A minibinder against a DUF4154 domain protein

The target was a DUF4154 domain-containing protein from Chromatiaceae. Its site combined a helical surface, rich in aromatic and aliphatic side chains, with a neighbouring strand and loops, and arginines lay along its length. The binder was a 64-residue miniprotein that met this site with two helices. All structures and binding effects described here came from computation, not experiment.

Target sequence: MFDAPTRGRIGRALWLALCLTCVALPGTAGESADLTRGLKVAYLYNFTRFVEWPRQAAEVPFVIAVIGDDPLAAALRQLEREGRRVGAAPIRIVQADAVAQIGDARILFVGTAAAARLPAILEAVADRPVLLVGDSPGFVGHGVAINFFLKPDILGEGERLRFAIDPRALQGRGLKVSSRLYDVAELVR

Starting binder: MEEEEKEEMYDFIEDHMAAISYAESISDPEERKFYLALYRALASGKFNPKSFRKFKKEYEKFKK

Replacements always refer to the binder. Each step was made on the current lead, the best design up to that point, and compared with it.

1. E8A/E14G/E24D/S25E altered the first helix. Glu8 and Ser25 had no stable partners, Glu14 paired with target Arg49 and lay against Phe50, and Glu24 paired with target Arg160 and Arg162. The set was predicted to strengthen binding and became the current lead. Asp24 and Glu25 both formed salt bridges to target Arg162, and Asp24 hydrogen-bonded to the backbone of target Ile154, despite nearby Asp153. Gly14 only grazed the target, and Ala8 stayed free. Better anchoring around Arg162 may have helped, but no replacement was tested alone.

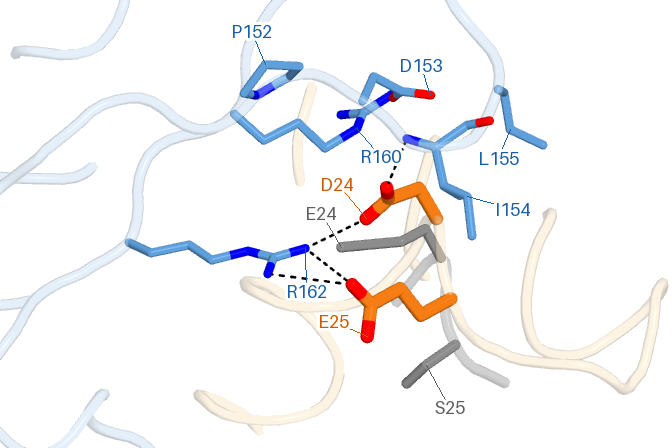
E24D/S25E near target Asp153, Ile154, Arg160 and Arg162, with old side chains gray, new ones orange and target residues blue. Dashes in these pictures mark polar contacts in a single prediction; only those that persist from model to model count as bonds in the text.

2. E25K reversed the charge of a residue paired with target Arg162. Predicted binding was on par with that of the current lead, which was retained. Lys25 rested against target Ile154, close to the like charge of Arg162, so the salt bridge from this position appeared dispensable.

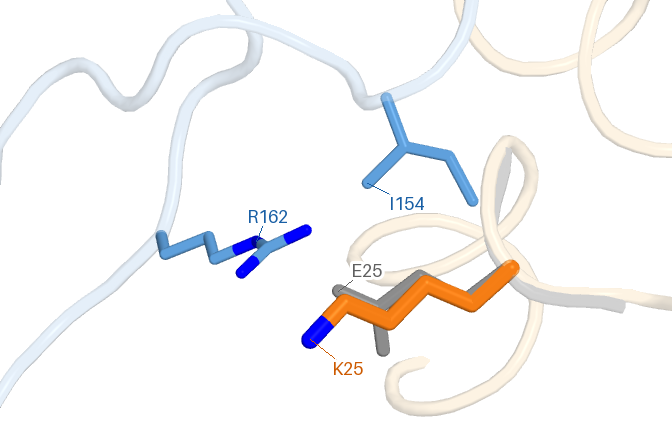
E25K beside target Ile154 and Arg162.

3. G14W/M17W enlarged Gly14, which skimmed the target, and Met17, which nestled among target Tyr43, Asn46, Phe47, Phe163 and Val184. Computed affinity fell sharply, and the pair was discarded. Both tryptophans found hydrophobic partners, including target Leu181, but binder Glu7 and Tyr10 lost contacts farther along. The bulky rings probably disturbed the seating of the helix.

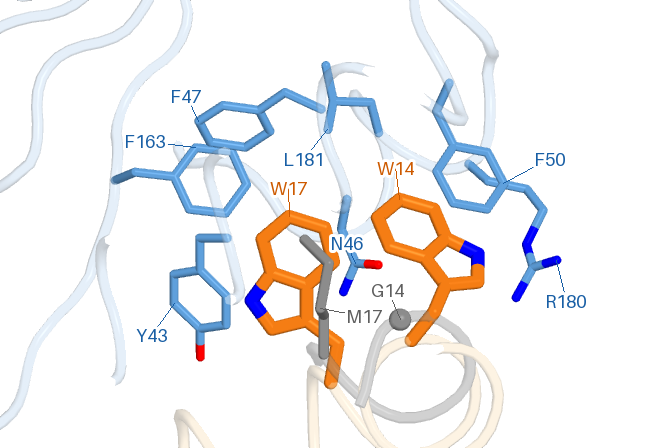
M17W/G14W among target Tyr43, Phe47, Phe50, Phe163 and Leu181.

4. L42I changed a second-helix residue that lay against target Leu39. Modelled binding rose, and this variant became the current lead. Ile42 touched the same leucine, so the contacts did not explain the gain; its branching may simply have fitted better.

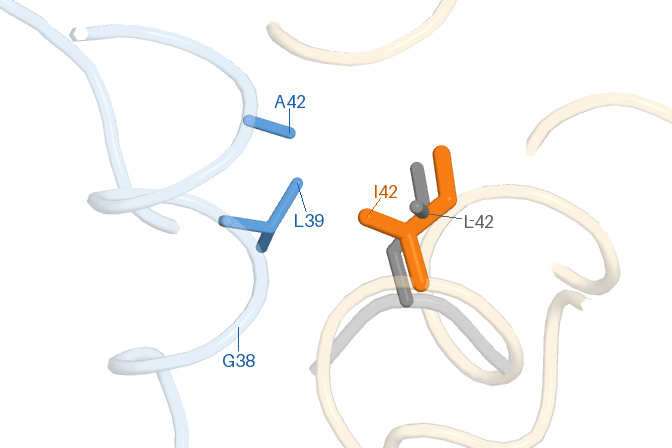
L42I beside target Gly38, Leu39 and Ala42.

5. D11E/S21R replaced Asp11, salt-bridged to target Arg49, and Ser21, hydrogen-bonded to target Tyr43. The variant was predicted to bind worse than the current lead and was dropped. Glu11 touched Arg49 without the salt bridge. Arg21 reached target Glu186 but gave up the Tyr43 bond and placed a positive charge beside target Arg162, a plausible cost.

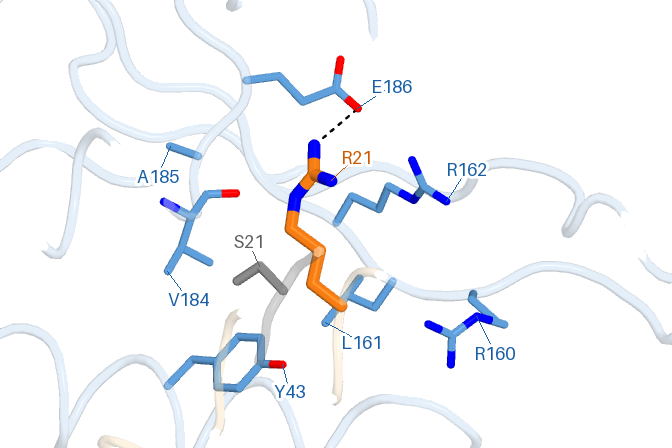
S21R near target Tyr43, Arg162 and Glu186.

6. M17A shortened the methionine lodged among target Tyr43, Phe47, Phe50, Phe163 and Val184. It greatly weakened predicted binding and was not kept. Ala17 reached only Val184, presumably leaving the aromatic pocket unfilled.

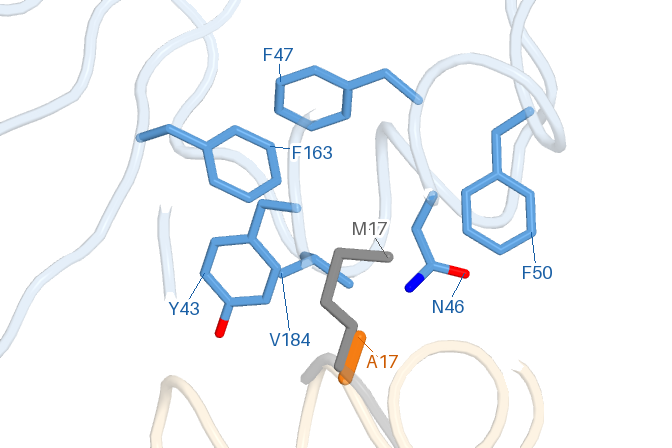
M17A amid target Tyr43, Phe47, Phe50, Phe163 and Val184.

7. K6R/I13L exchanged Lys6, paired with target Glu82, and Ile13, which touched target Ala42 and Tyr43. Computed binding was worse than that of the current lead, which stood. Arg6 preserved the salt bridge, and Leu13 added target Asn46 to its neighbours. Binder Glu7 and Tyr10 lost some packing, however, perhaps reflecting a small shift of the helix.

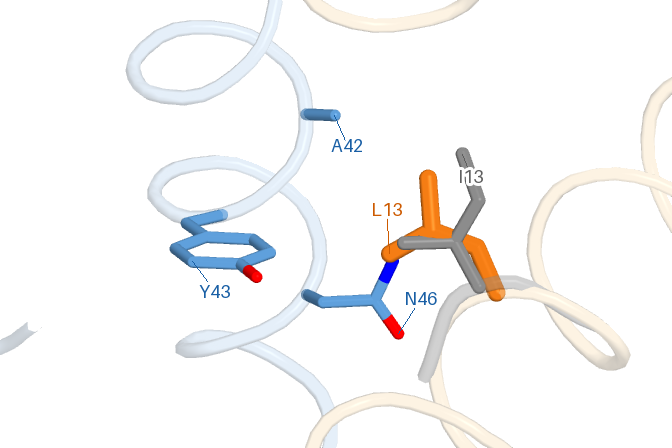
I13L against target Ala42, Tyr43 and Asn46.

8. K6R/Y10V again replaced the partner of target Glu82, along with Tyr10, which lay among target Ala42, Tyr45, Leu79 and Arg84 and hydrogen-bonded to Gln78 and Glu82. Predicted affinity stayed level, and the pair was not adopted. Val10 touched target Tyr45 and Arg49, Arg6 leaned against Glu82 and Arg84, and binder Glu7 gained a salt bridge to Arg49. These contacts may have compensated for the missing ring.

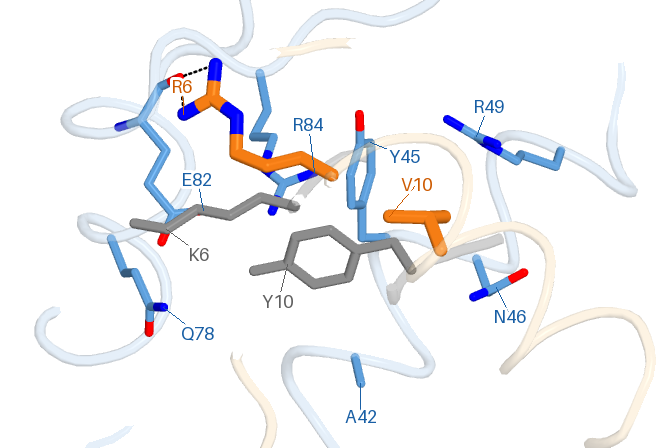
Y10V/K6R near target Tyr45, Arg49, Glu82 and Arg84.

9. E7W/D24H removed two acids. Glu7 had engaged target Tyr45 and Arg84, while Asp24 had held target Arg162 and the Ile154 backbone. Modelled binding dropped steeply, and the variant was set aside. Trp7 lay against target Gly83 and Arg84, and His24 hydrogen-bonded to Arg162, but neither formed a salt bridge. Losing charge pairing at both ends of the interface was a likely cause.

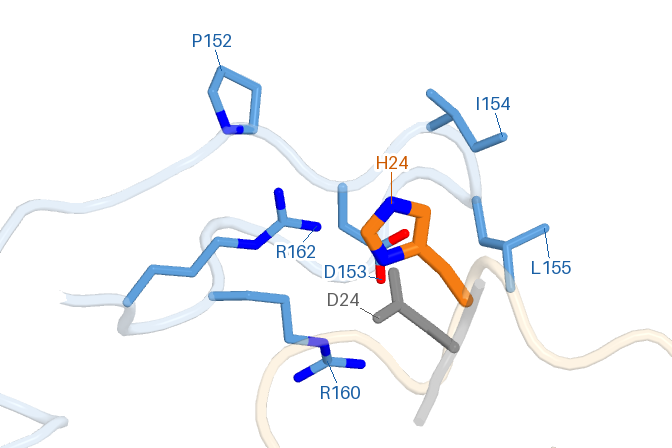
D24H near target Asp153, Ile154 and Arg162.

10. G14D added a side chain where glycine brushed target Asn46, Arg49, Phe50 and Arg180. The variant was expected to bind worse than the current lead and was discarded. Asp14 gained a hydrogen bond to Asn46 and a salt bridge to Arg49, yet binder Glu7 lost its hold on target Tyr45. The helix seemed to need close approach here more than added polar contacts.

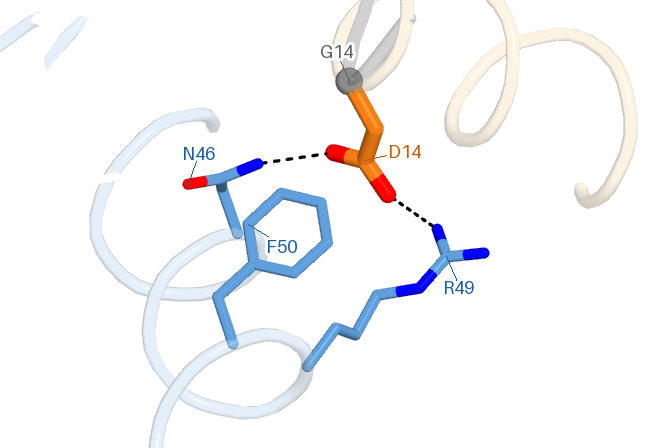
G14D beside target Asn46, Arg49 and Phe50, with the old binder laid onto the new pose.

11. M17F/Y22D replaced the pocket methionine and Tyr22, which lay against target Arg162 and hydrogen-bonded to the backbone of Val184. The pair markedly weakened computed binding and was dropped. Phe17 touched more of the pocket, while Asp22 paired with Arg162 and binder Asp24 lost that partner. A rigid ring in the pocket, the loss of Tyr22, or both could have been responsible.

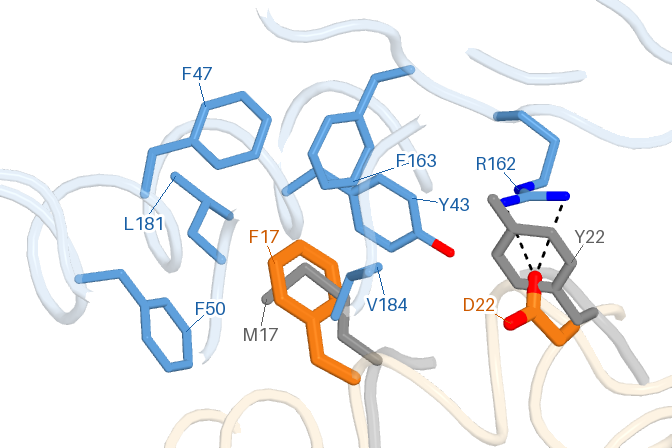
M17F/Y22D near target Tyr43, Phe50, Arg162 and Val184.

12. I42A trimmed the side chain resting on target Leu39. Predicted binding was worse than that of the current lead, so isoleucine stayed. Ala42 of the binder made only a backbone hydrogen bond to Leu39, suggesting that the hydrophobic contact had mattered.

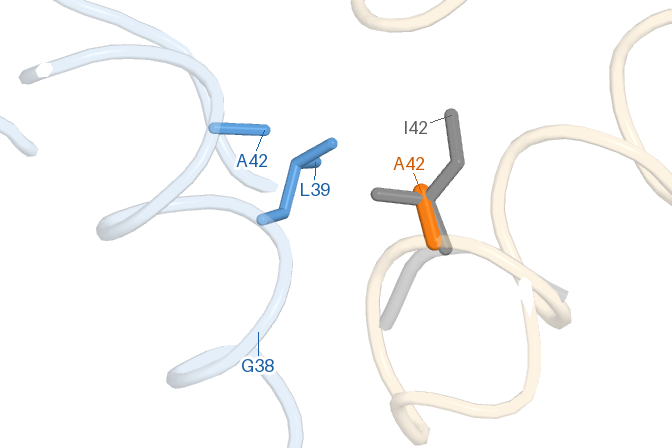
I42A beside target Gly38, Leu39 and Ala42.

13. Y22N removed the ring that lay along target Arg162 and reached the Val184 backbone. Computed affinity fell, and tyrosine was retained. Asn22 hydrogen-bonded to Arg162, while binder Asp24 switched its salt bridge from that arginine to Arg160. A small polar group apparently could not substitute for a broad aromatic face.

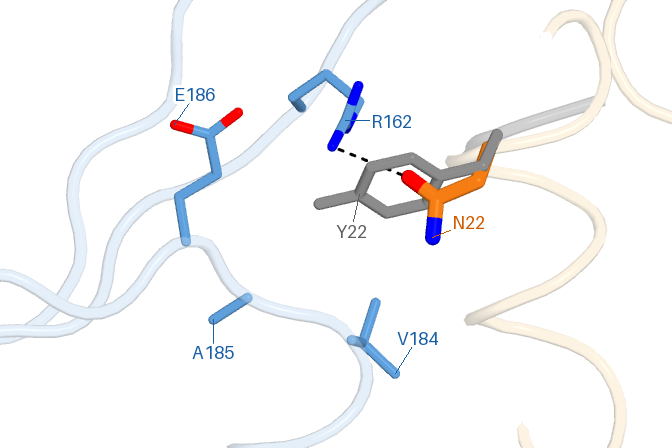
Y22N near target Arg162 and Val184.

14. Y10L/D15N/Y39F/A43E touched both helices. Tyr10 had hydrogen-bonded to target Gln78 and Glu82, Asp15 had paired with target Arg49 and Arg180, Tyr39 had bonded to the backbone of target Leu161, and Ala43 had touched target Leu39. Modelled binding dropped heavily, and the set was rejected. Leu10 and Phe39 kept much of the packing but lost the hydroxyl bonds, Asn15 offered Arg49 only a hydrogen bond, and Glu43 lay against hydrophobic target Leu35. The polar losses may have accumulated, though none could be singled out.

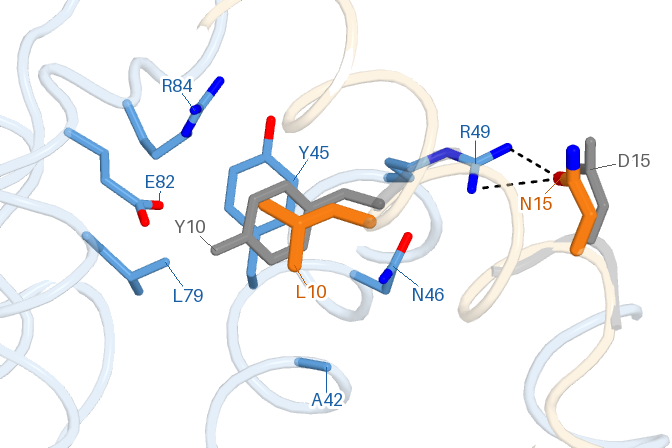
Y10L/D15N near target Tyr45, Arg49, Glu82 and Arg84.

15. K6L/D11E replaced Lys6 and Asp11, salt-bridged to target Glu82 and Arg49 respectively. The variant was predicted to bind better and became the current lead. Leu6 and Glu11 touched the same partners without salt bridges, and binder Tyr10 gained packing against Glu82. Snugger packing may have outweighed those charge pairs. The shared D11E also made S21R the likelier liability in step 5.

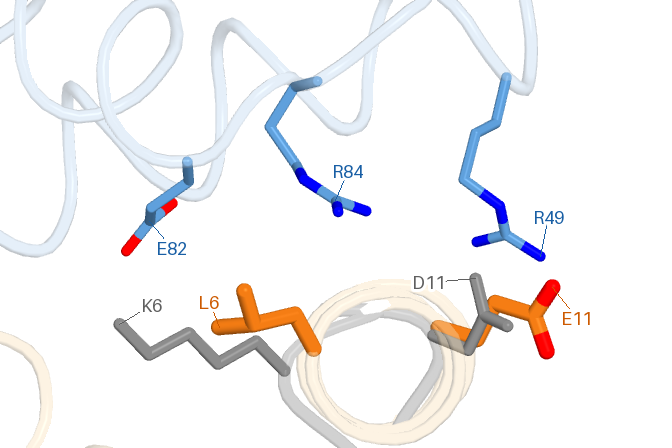
K6L/D11E near target Arg49, Glu82 and Arg84.

16. E7Q/D24Q/Y39R/I42M neutralised the acids paired with target Arg84 and Arg162 and replaced Tyr39 and Ile42, both against target Leu39. The set severely weakened predicted binding and was discarded. Gln7 kept hydrogen bonds to target Tyr45 and Arg84, but Gln24 merely touched target Arg160. Arg39 and Met42 still met Leu39, although the bond from position 39 to the target Leu161 backbone was gone. As in step 9, lost salt bridges probably contributed.

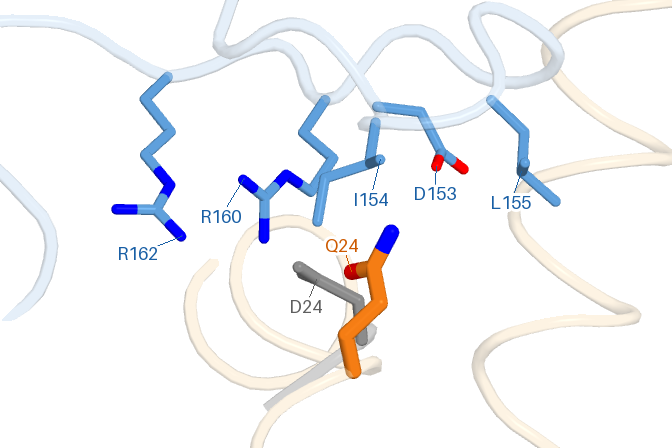
D24Q near target Ile154, Arg160 and Arg162.

17. L6F/Y22F changed Leu6, beside target Glu82, and Tyr22, which touched target Arg162 and the Val184 backbone. Computed binding was on par with that of the current lead, which remained. Phe6 extended to target Arg84, and Phe22 stayed against Arg162 without the hydrogen bond. Taken with step 13, this suggested that the ring mattered more than its hydroxyl.

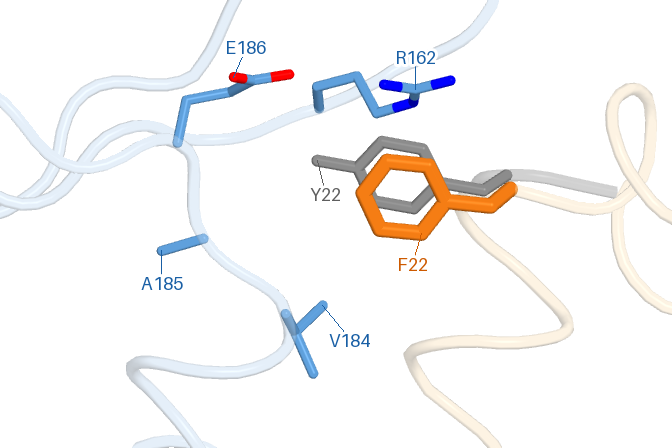
Y22F near target Arg162 and Val184.

18. E7D shortened the acid that engaged target Tyr45 and Arg84. Predicted affinity stayed level, and glutamate was kept. Asp7 lost the Tyr45 hydrogen bond but preserved the Arg84 salt bridge, so charge appeared more important than reach.

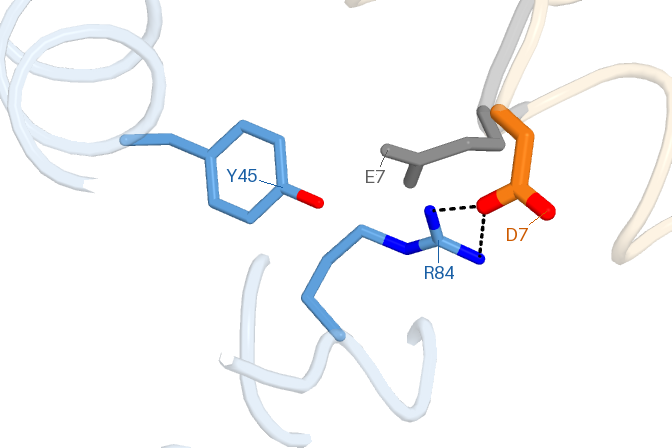
E7D beside target Tyr45 and Arg84.

The best design came from step 15 and carried K6L/E8A/D11E/E14G/E24D/S25E/L42I. It was predicted to bind far better than the starting binder, with a confidently modelled interface.

Final binder: MEEEELEAMYEFIGDHMAAISYADEISDPEERKFYLALYRAIASGKFNPKSFRKFKKEYEKFKK

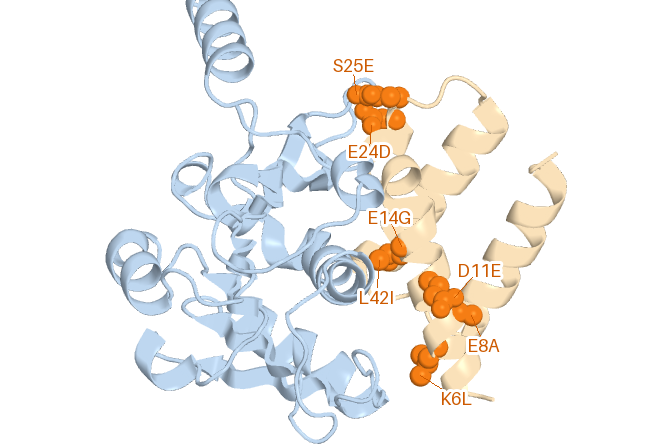
The final complex, with the target pale blue, the binder pale orange and side chains that differ from the start as orange spheres.

The predictions favored a hydrophobic centre: a flexible methionine at binder position 17 in the target's aromatic pocket, glycine at 14, isoleucine at 42 against target Leu39, and an aromatic ring at 22 along target Arg162. Around it they favored acids at binder positions 7 and 24, facing target Arg84 and Arg162, although these acids were removed only alongside other replacements. The same caution applied to keeping binder Ile13, Asp15, Ser21 and Tyr39. Binder positions 6, 10, 11 and 25 appeared more tolerant, with Leu6 and Glu11 favored as a pair.

The predictions disfavored shrinking binder position 17 or 42, an aspartate at 14 and an asparagine at 22. Combinations with large rings at 14 or 17, or arginine at 21, also fared poorly. Added contacts often accompanied weaker predicted binding, so a close fit appeared to matter more than extra interactions.